Interviewer: The target is bacterial acyl carrier protein: MSNIEKLKKAFADALLIDESNVTDSLVYQSIPEWDSVSHMILINEIESTFDISIETDDVIDMSSFAKAKEILNKYNVEF

The starting minibinder is: SPEEKAEQNREKARVLAAMLLEKPEPLPKKRVEQLVREMRDGIPEELYERLEEAAERYMDPDADGEEAREAWAEISEVMREVLQ

Modelled complex:
């Protein structure tokens, strides 16, 4: 599985939404499924998927699917 | 290291508390169950026990509206104390 496919699956699994709804326009709290609690679940799922530890500032800044791709480059996860 | 992991857990708990308090609307019962699990490793045992007890009251299917509101108020108070 490609990194983009892995990331979409992580979002879908953590937020309990269809992968087809995981797009660059998906933003924190733009849908009811992405709230404070599911955000932390999402962070844990991403960390497990890519075997990384995301720093606090990046956890806070990961406010969209598009932003997640940008941030994860810092952790050597390329898209 | 265990010390770094513990610090990371505390930081994540503070982030979660701050994000929850930003939007004051009560969470669905299912989400509160998840909140308890997410806070487990990042807050003092005393606060965790208060959170767990309040969450149990909030999720009680027999709780009336006033009981649920009071339980949510305690959950919110625990979140505020996490940030202190």
């Amino acid at each position: 599985m490609s990194n983009i496919e892995k990331l979409k699956k992580a979002f879908a699994d953590a937020l309990l939404i269809d992968e087809s709804n995981v797009t660059d326009s998906l933003v924190y709290q733009s849908i009811p499924e992405w709230d404070s609690v599911s955000h932390m679940i999402l962070i844990n799922e991403i960390e497990s998927t890519f075997d990384i530890s995301i720093e606090t500032d990046d956890v806070i800044d990961m406010s969209s699917f598009a932003k997640a791709k940008e941030i994860l480059n810092k952790y050597n996860v390329e898209f | 290291s265990p010390e770094e992991k513990a610090e990371q857990n505390r930081e994540k708990a503070r982030v979660l508390a701050a994000m929850l308090l930003e939007k004051p609307e009560p969470l669905p019962k299912k989400r509160v169950e998840q909140l308890v699990r997410e806070m487990r490793d990042g807050i003092p045992e005393e606060l965790y026990e208060r959170l767990e007890e309040a969450a149990e009251r909030y999720m009680d299917p027999d709780a009336d509206g006033e009981e649920a509101r009071e339980a949510w108020a305690e959950i919110s108070e625990v979140m505020r104390e996490v940030l202190q």

Designer: All structures and binding outcomes here are computed, not measured.

Interviewer: What does L35M do?

Designer: Predicted binding is much weaker. Leu35, in the binder's second helix, rests against target Val37, and with methionine no reliable pose emerges. A branched side chain may fit there better than a longer, flexible one.

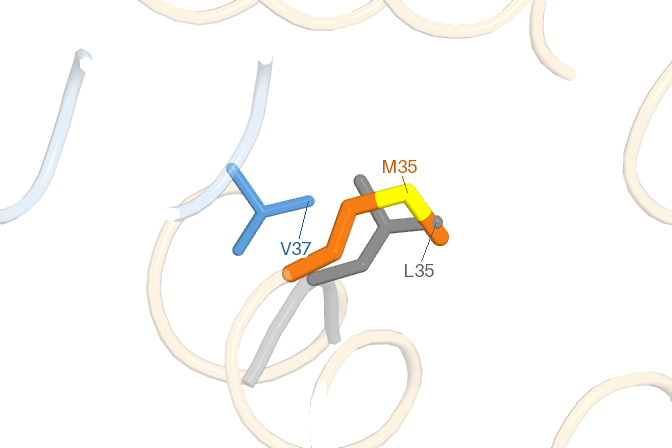
L35M is overlaid on the earlier pose near target Val37, with the old side chain gray, the new one orange and the target blue. Only one of the repeated predictions is pictured each time, with dashes for its possible hydrogen bonds; the text counts only contacts that most of the models share.

Interviewer: And Q8L/E38V?

Designer: Predicted affinity increases, and this design becomes the baseline. In the first helix, Gln8's hydrogen bond to target Ser53 gives way to glancing leucine contacts. In the second, Glu38 touches target Ile41 and hydrogen-bonds to Asn44, whereas Val38 meets target Met40, as binder Val15 now does too. Covering that greasy methionine may help, but neither substitution can be credited alone.

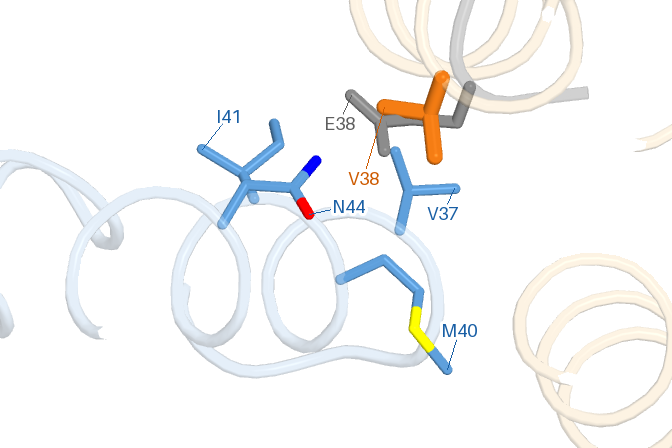
E38V is shown with target Val37, Met40, Ile41 and Asn44.

Interviewer: How does K12L fare on that baseline?

Designer: The modelled interaction gets far weaker. Lys12, in the first helix, hydrogen-bonds to target Asn44 and forms a salt bridge with Glu47. Leucine can do neither, which may be why the binder's placement becomes uncertain.

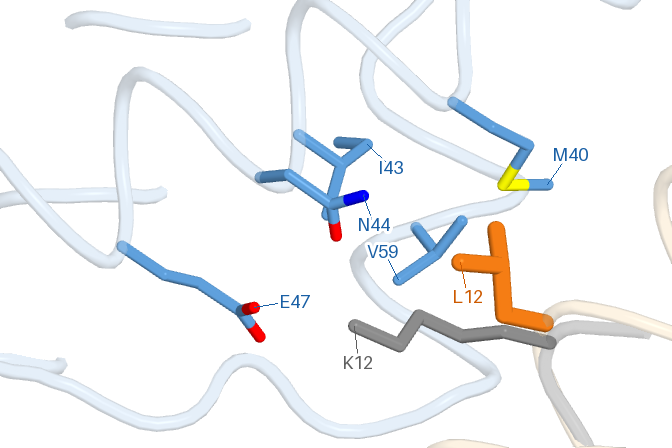
K12L is overlaid on the earlier pose near target Met40, Asn44 and Glu47.

Interviewer: What about L8V/R31H?

Designer: Predicted affinity decreases sharply, with no dependable pose. Leu8 only grazes the target, but Arg31, in the second helix, pairs with target Asp35, touches Val37 and hydrogen-bonds to the Glu33 backbone. The shorter, mostly neutral histidine is the likelier cause, though valine may contribute.

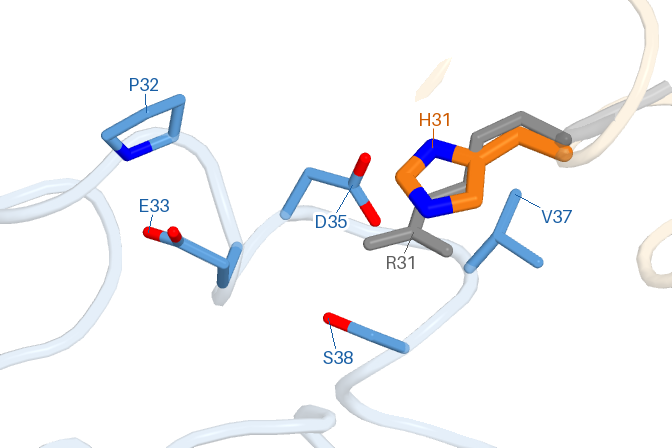
R31H is overlaid on the earlier pose near target Glu33, Asp35 and Val37.

Interviewer: What happens with L8E/K23S?

Designer: Predicted binding is far weaker. Glu8 hydrogen-bonds to target Ser53, while the binder's loop position 23 loses its faint contact with target Gln29. The binder shifts, separating its Glu11 from target Thr56 and its Val15 from target Ile60. Both substitutions make it more negative, which probably suits this acidic target poorly.

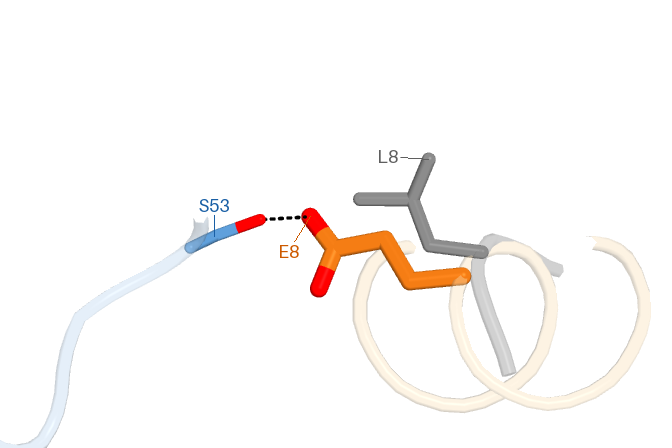
L8E appears beside target Ser53, with the old binder superposed on the new pose.

Interviewer: And S76R?

Designer: Predicted affinity is essentially unchanged, so Ser76 stays. Neither residue makes lasting target contact from this site in the fourth helix. The pose moves, and binder Lys12 exchanges its hydrogen bond to target Asn44 for one to the Ile54 backbone, with no evident net benefit.

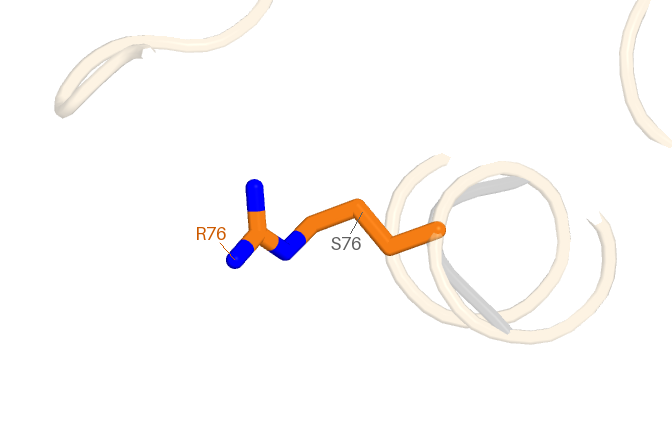
S76R is shown with no target residue close enough to draw.

Interviewer: What comes of K5N/L16Y?

Designer: The modelled interaction gets much weaker. Position 5, in the first helix, hardly reaches the target either way. Further along, binder Leu16 nestles against target Ser36, Val37 and Met40, but tyrosine keeps only Met40, and binder Leu35 also leaves Val37. The ring may be too bulky, although the lost lysine charge could matter too.

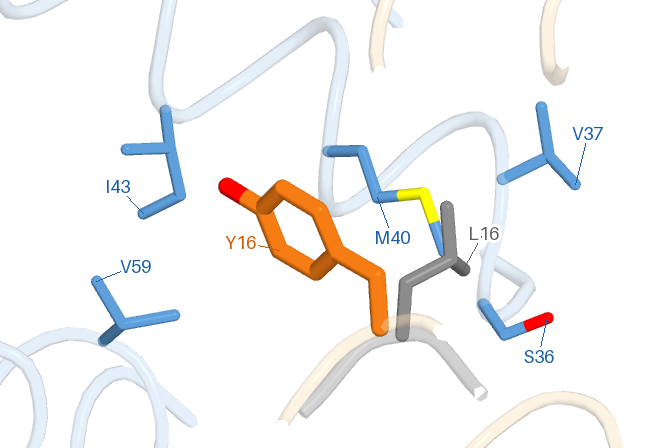
L16Y is shown with target Ser36, Val37 and Met40.

Interviewer: How about R31E?

Designer: Predicted binding is much weaker, and the model cannot place the binder reliably. Glutamate puts a negative charge where arginine pairs with target Asp35, near Glu33, so attraction probably turns into repulsion.

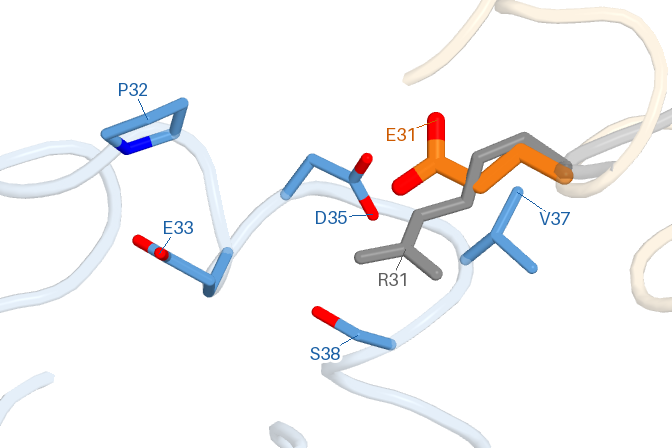
R31E is overlaid on the earlier pose near target Glu33, Asp35 and Val37.

Interviewer: What does E11V do?

Designer: It brings a large decrease in predicted affinity. Glu11, in the first helix, lies against target Thr56 and hydrogen-bonds to it, whereas valine holds no steady contact and the binder shifts. That bond seems to help position the helix, so an acidic residue can be useful even against this target.

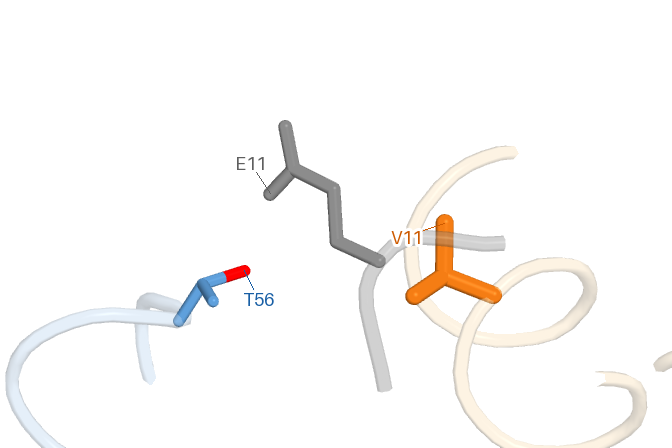
E11V is shown beside target Thr56.

Interviewer: And K12M?

Designer: The modelled interaction gets far weaker, leaving no trustworthy pose. Methionine resembles lysine's long stem but lacks the charged tip that engages target Asn44 and Glu47. Shape alone appears insufficient.

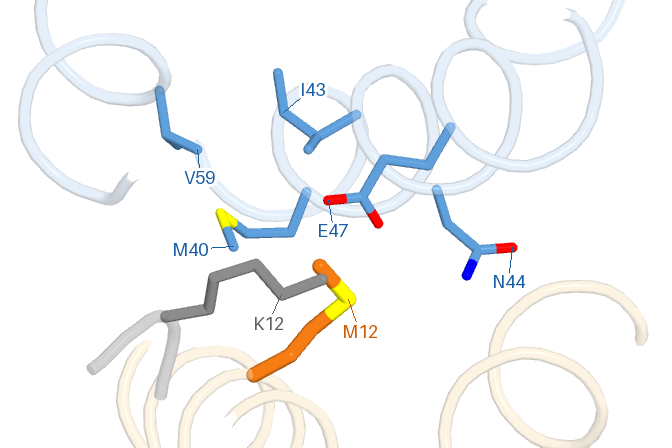
K12M is shown with target Met40, Asn44 and Glu47.

Interviewer: What about K12Q?

Designer: Predicted binding is weaker, though the loss is smaller than with leucine or methionine. Glutamine gives up the salt bridge and the bond to target Asn44, but hydrogen-bonds to Glu47. That neutral bond plausibly replaces part of what the charge provides.

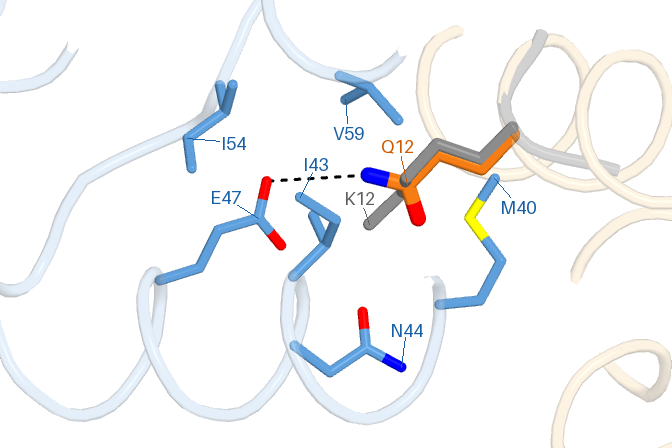
K12Q is shown with target Asn44, Glu47 and Ile54.

Interviewer: And the combination K12Q/R31A?

Designer: Predicted affinity decreases steeply, and the pose is uncertain. The salt bridges to target Glu47 and Asp35 are both impossible now. Since K12Q alone costs less, removing the arginine side chain appears to add to the damage.

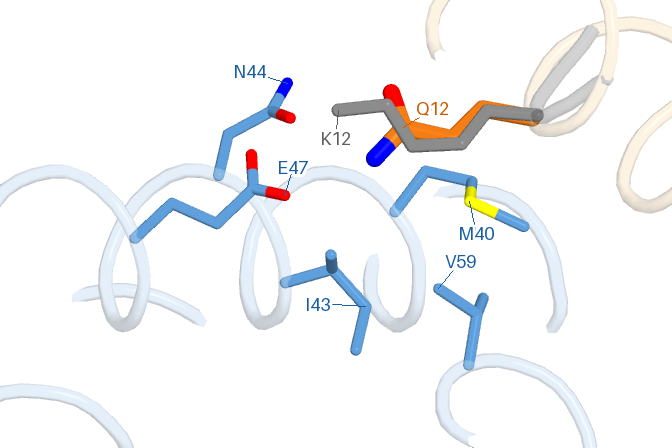
K12Q is overlaid on the earlier pose near target Met40, Asn44 and Glu47.

Interviewer: How does K12Y/K23Q compare?

Designer: Predicted binding is far weaker. Tyr12 lies against target Met40, Ile43 and Val59 and hydrogen-bonds to Glu47 and the Ile54 backbone, while Gln23 bonds to target Ser36. However, the Glu47 salt bridge disappears, and binder Val15 and Val38 leave Met40. The new contacts apparently cannot make up for the lost charge and packing.

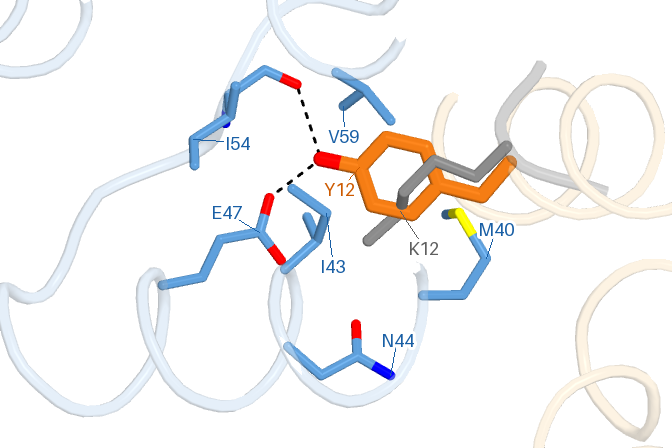
K12Y is shown with target Met40, Ile43, Glu47, Ile54 and Val59.

Interviewer: What happens with L8Y/L35Q?

Designer: The modelled interaction gets much weaker, with no convincing pose. Tyrosine adds bulk beside the target's Ser53 to Thr56 stretch, and glutamine puts a polar group where Leu35 meets target Val37. Either could be responsible.

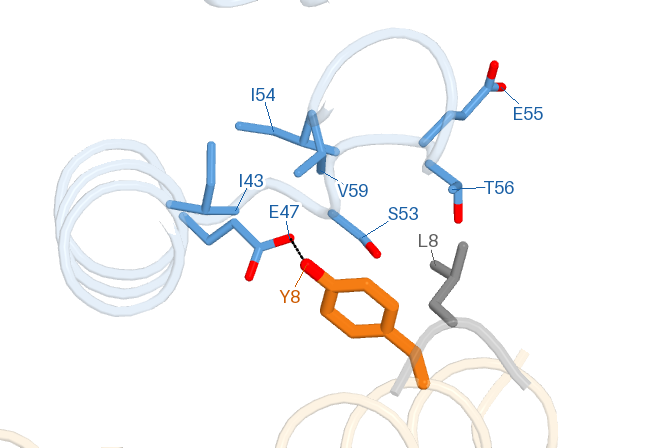
L8Y is shown with target Ser53, Ile54, Glu55 and Thr56.

Interviewer: And L16N/R31N?

Designer: Predicted affinity decreases greatly, and the binder has no clear placement. Small, polar asparagine probably replaces neither leucine's packing against target Val37 and Met40 nor arginine's charged reach to Asp35. Their separate costs are unknown.

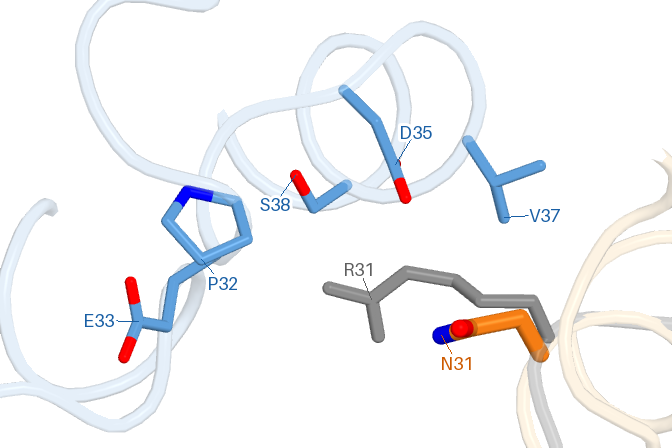
R31N is overlaid on the earlier pose near target Glu33, Asp35 and Val37.

Interviewer: What does M19H do?

Designer: Predicted binding is much weaker. Met19, in the first helix, touches target Tyr28, Ser36 and His39, whereas histidine meets Val37. The binder shifts, losing its hydrogen bonds to target Thr56 and Asn44. A rigid, polar ring may fit this spot poorly.

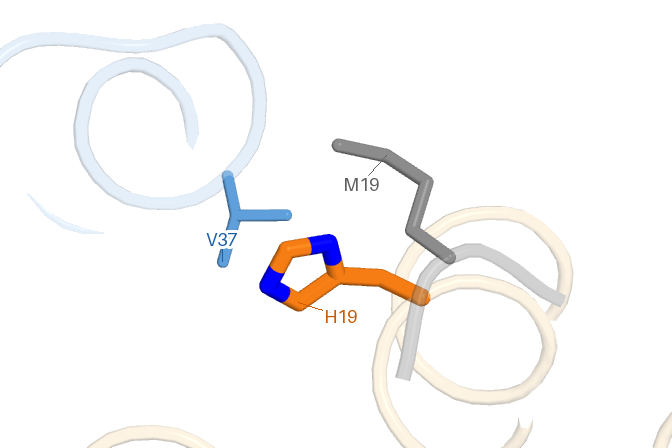
M19H appears beside target Val37, with the old binder superposed on the new pose.

Interviewer: How about L20V?

Designer: The modelled interaction gets stronger, making this the baseline. In the first helix, Leu20 just brushes target Ser36, and valine just brushes Val37, so local contacts explain little. The smaller residue may let the binder resettle: its Met19 reaches target Val37, and its Lys12 trades target Asn44 for Met40 and the Ile54 backbone.

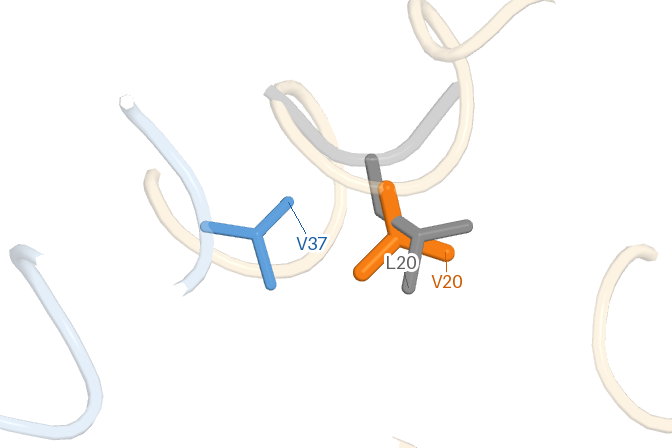
L20V appears beside target Val37, with the old binder superposed on the new pose.

Interviewer: And M19A on that baseline?

Designer: Predicted affinity increases, and the substitution is kept. Alanine retains methionine's contacts with target Ser36 and Val37, and binder Val20 now sits against Val37 as well. Less bulk probably lets the helix approach more closely.

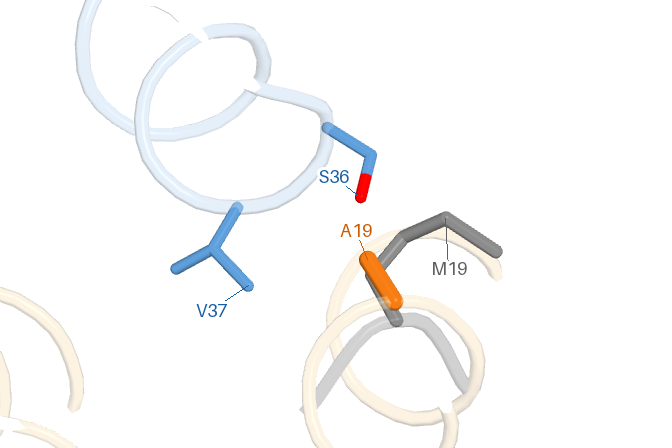
M19A is shown with target Ser36 and Val37.

Interviewer: Which design is best overall?

Designer: The one carrying Q8L/M19A/L20V/E38V, with a confidently modelled interface and far stronger predicted binding than the start: SPEEKAELNREKARVLAAAVLEKPEPLPKKRVEQLVRVMRDGIPEELYERLEEAAERYMDPDADGEEAREAWAEISEVMREVLQ

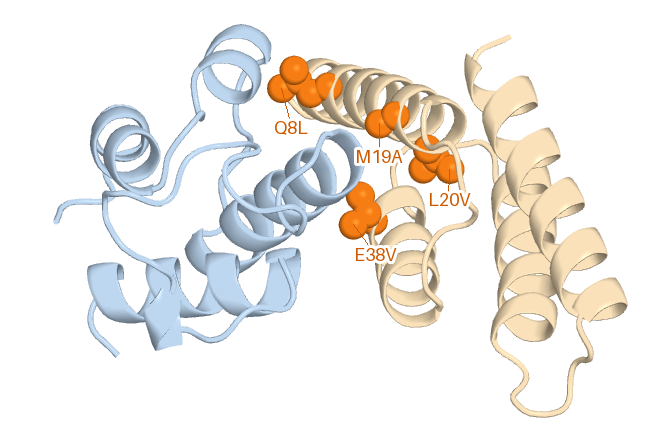
The whole complex shows the target in pale blue and the binder in pale orange, with Q8L/M19A/L20V/E38V as orange spheres.

Interviewer: So what does this target want from a binder?

Designer: The predictions favor compact nonpolar side chains over target Val37 and Met40, supplied by binder Val15, Leu16, Ala19 and Val20. Nearby, binder Val38 ends up against target Ile41 and Asn44.

Around that patch, they favor long, positively charged side chains. Binder Lys12 pairs with target Glu47 and outperforms every replacement tried. Arginine is preferred at binder position 31, although in the final pose it bonds to the backbone of target Ala14, Leu15 and Glu33. There, binder Lys23 pairs with target Asp35, and binder Arg37 with target Glu45.

They also favor keeping binder Glu11 and Leu35, though both are varied only before the pose resettles. They argue against removing the charge at 12, reversing it at 31 or placing histidine at 19. Less certainly, since the evidence comes from paired substitutions, they disfavor bulky or polar residues at binder position 16.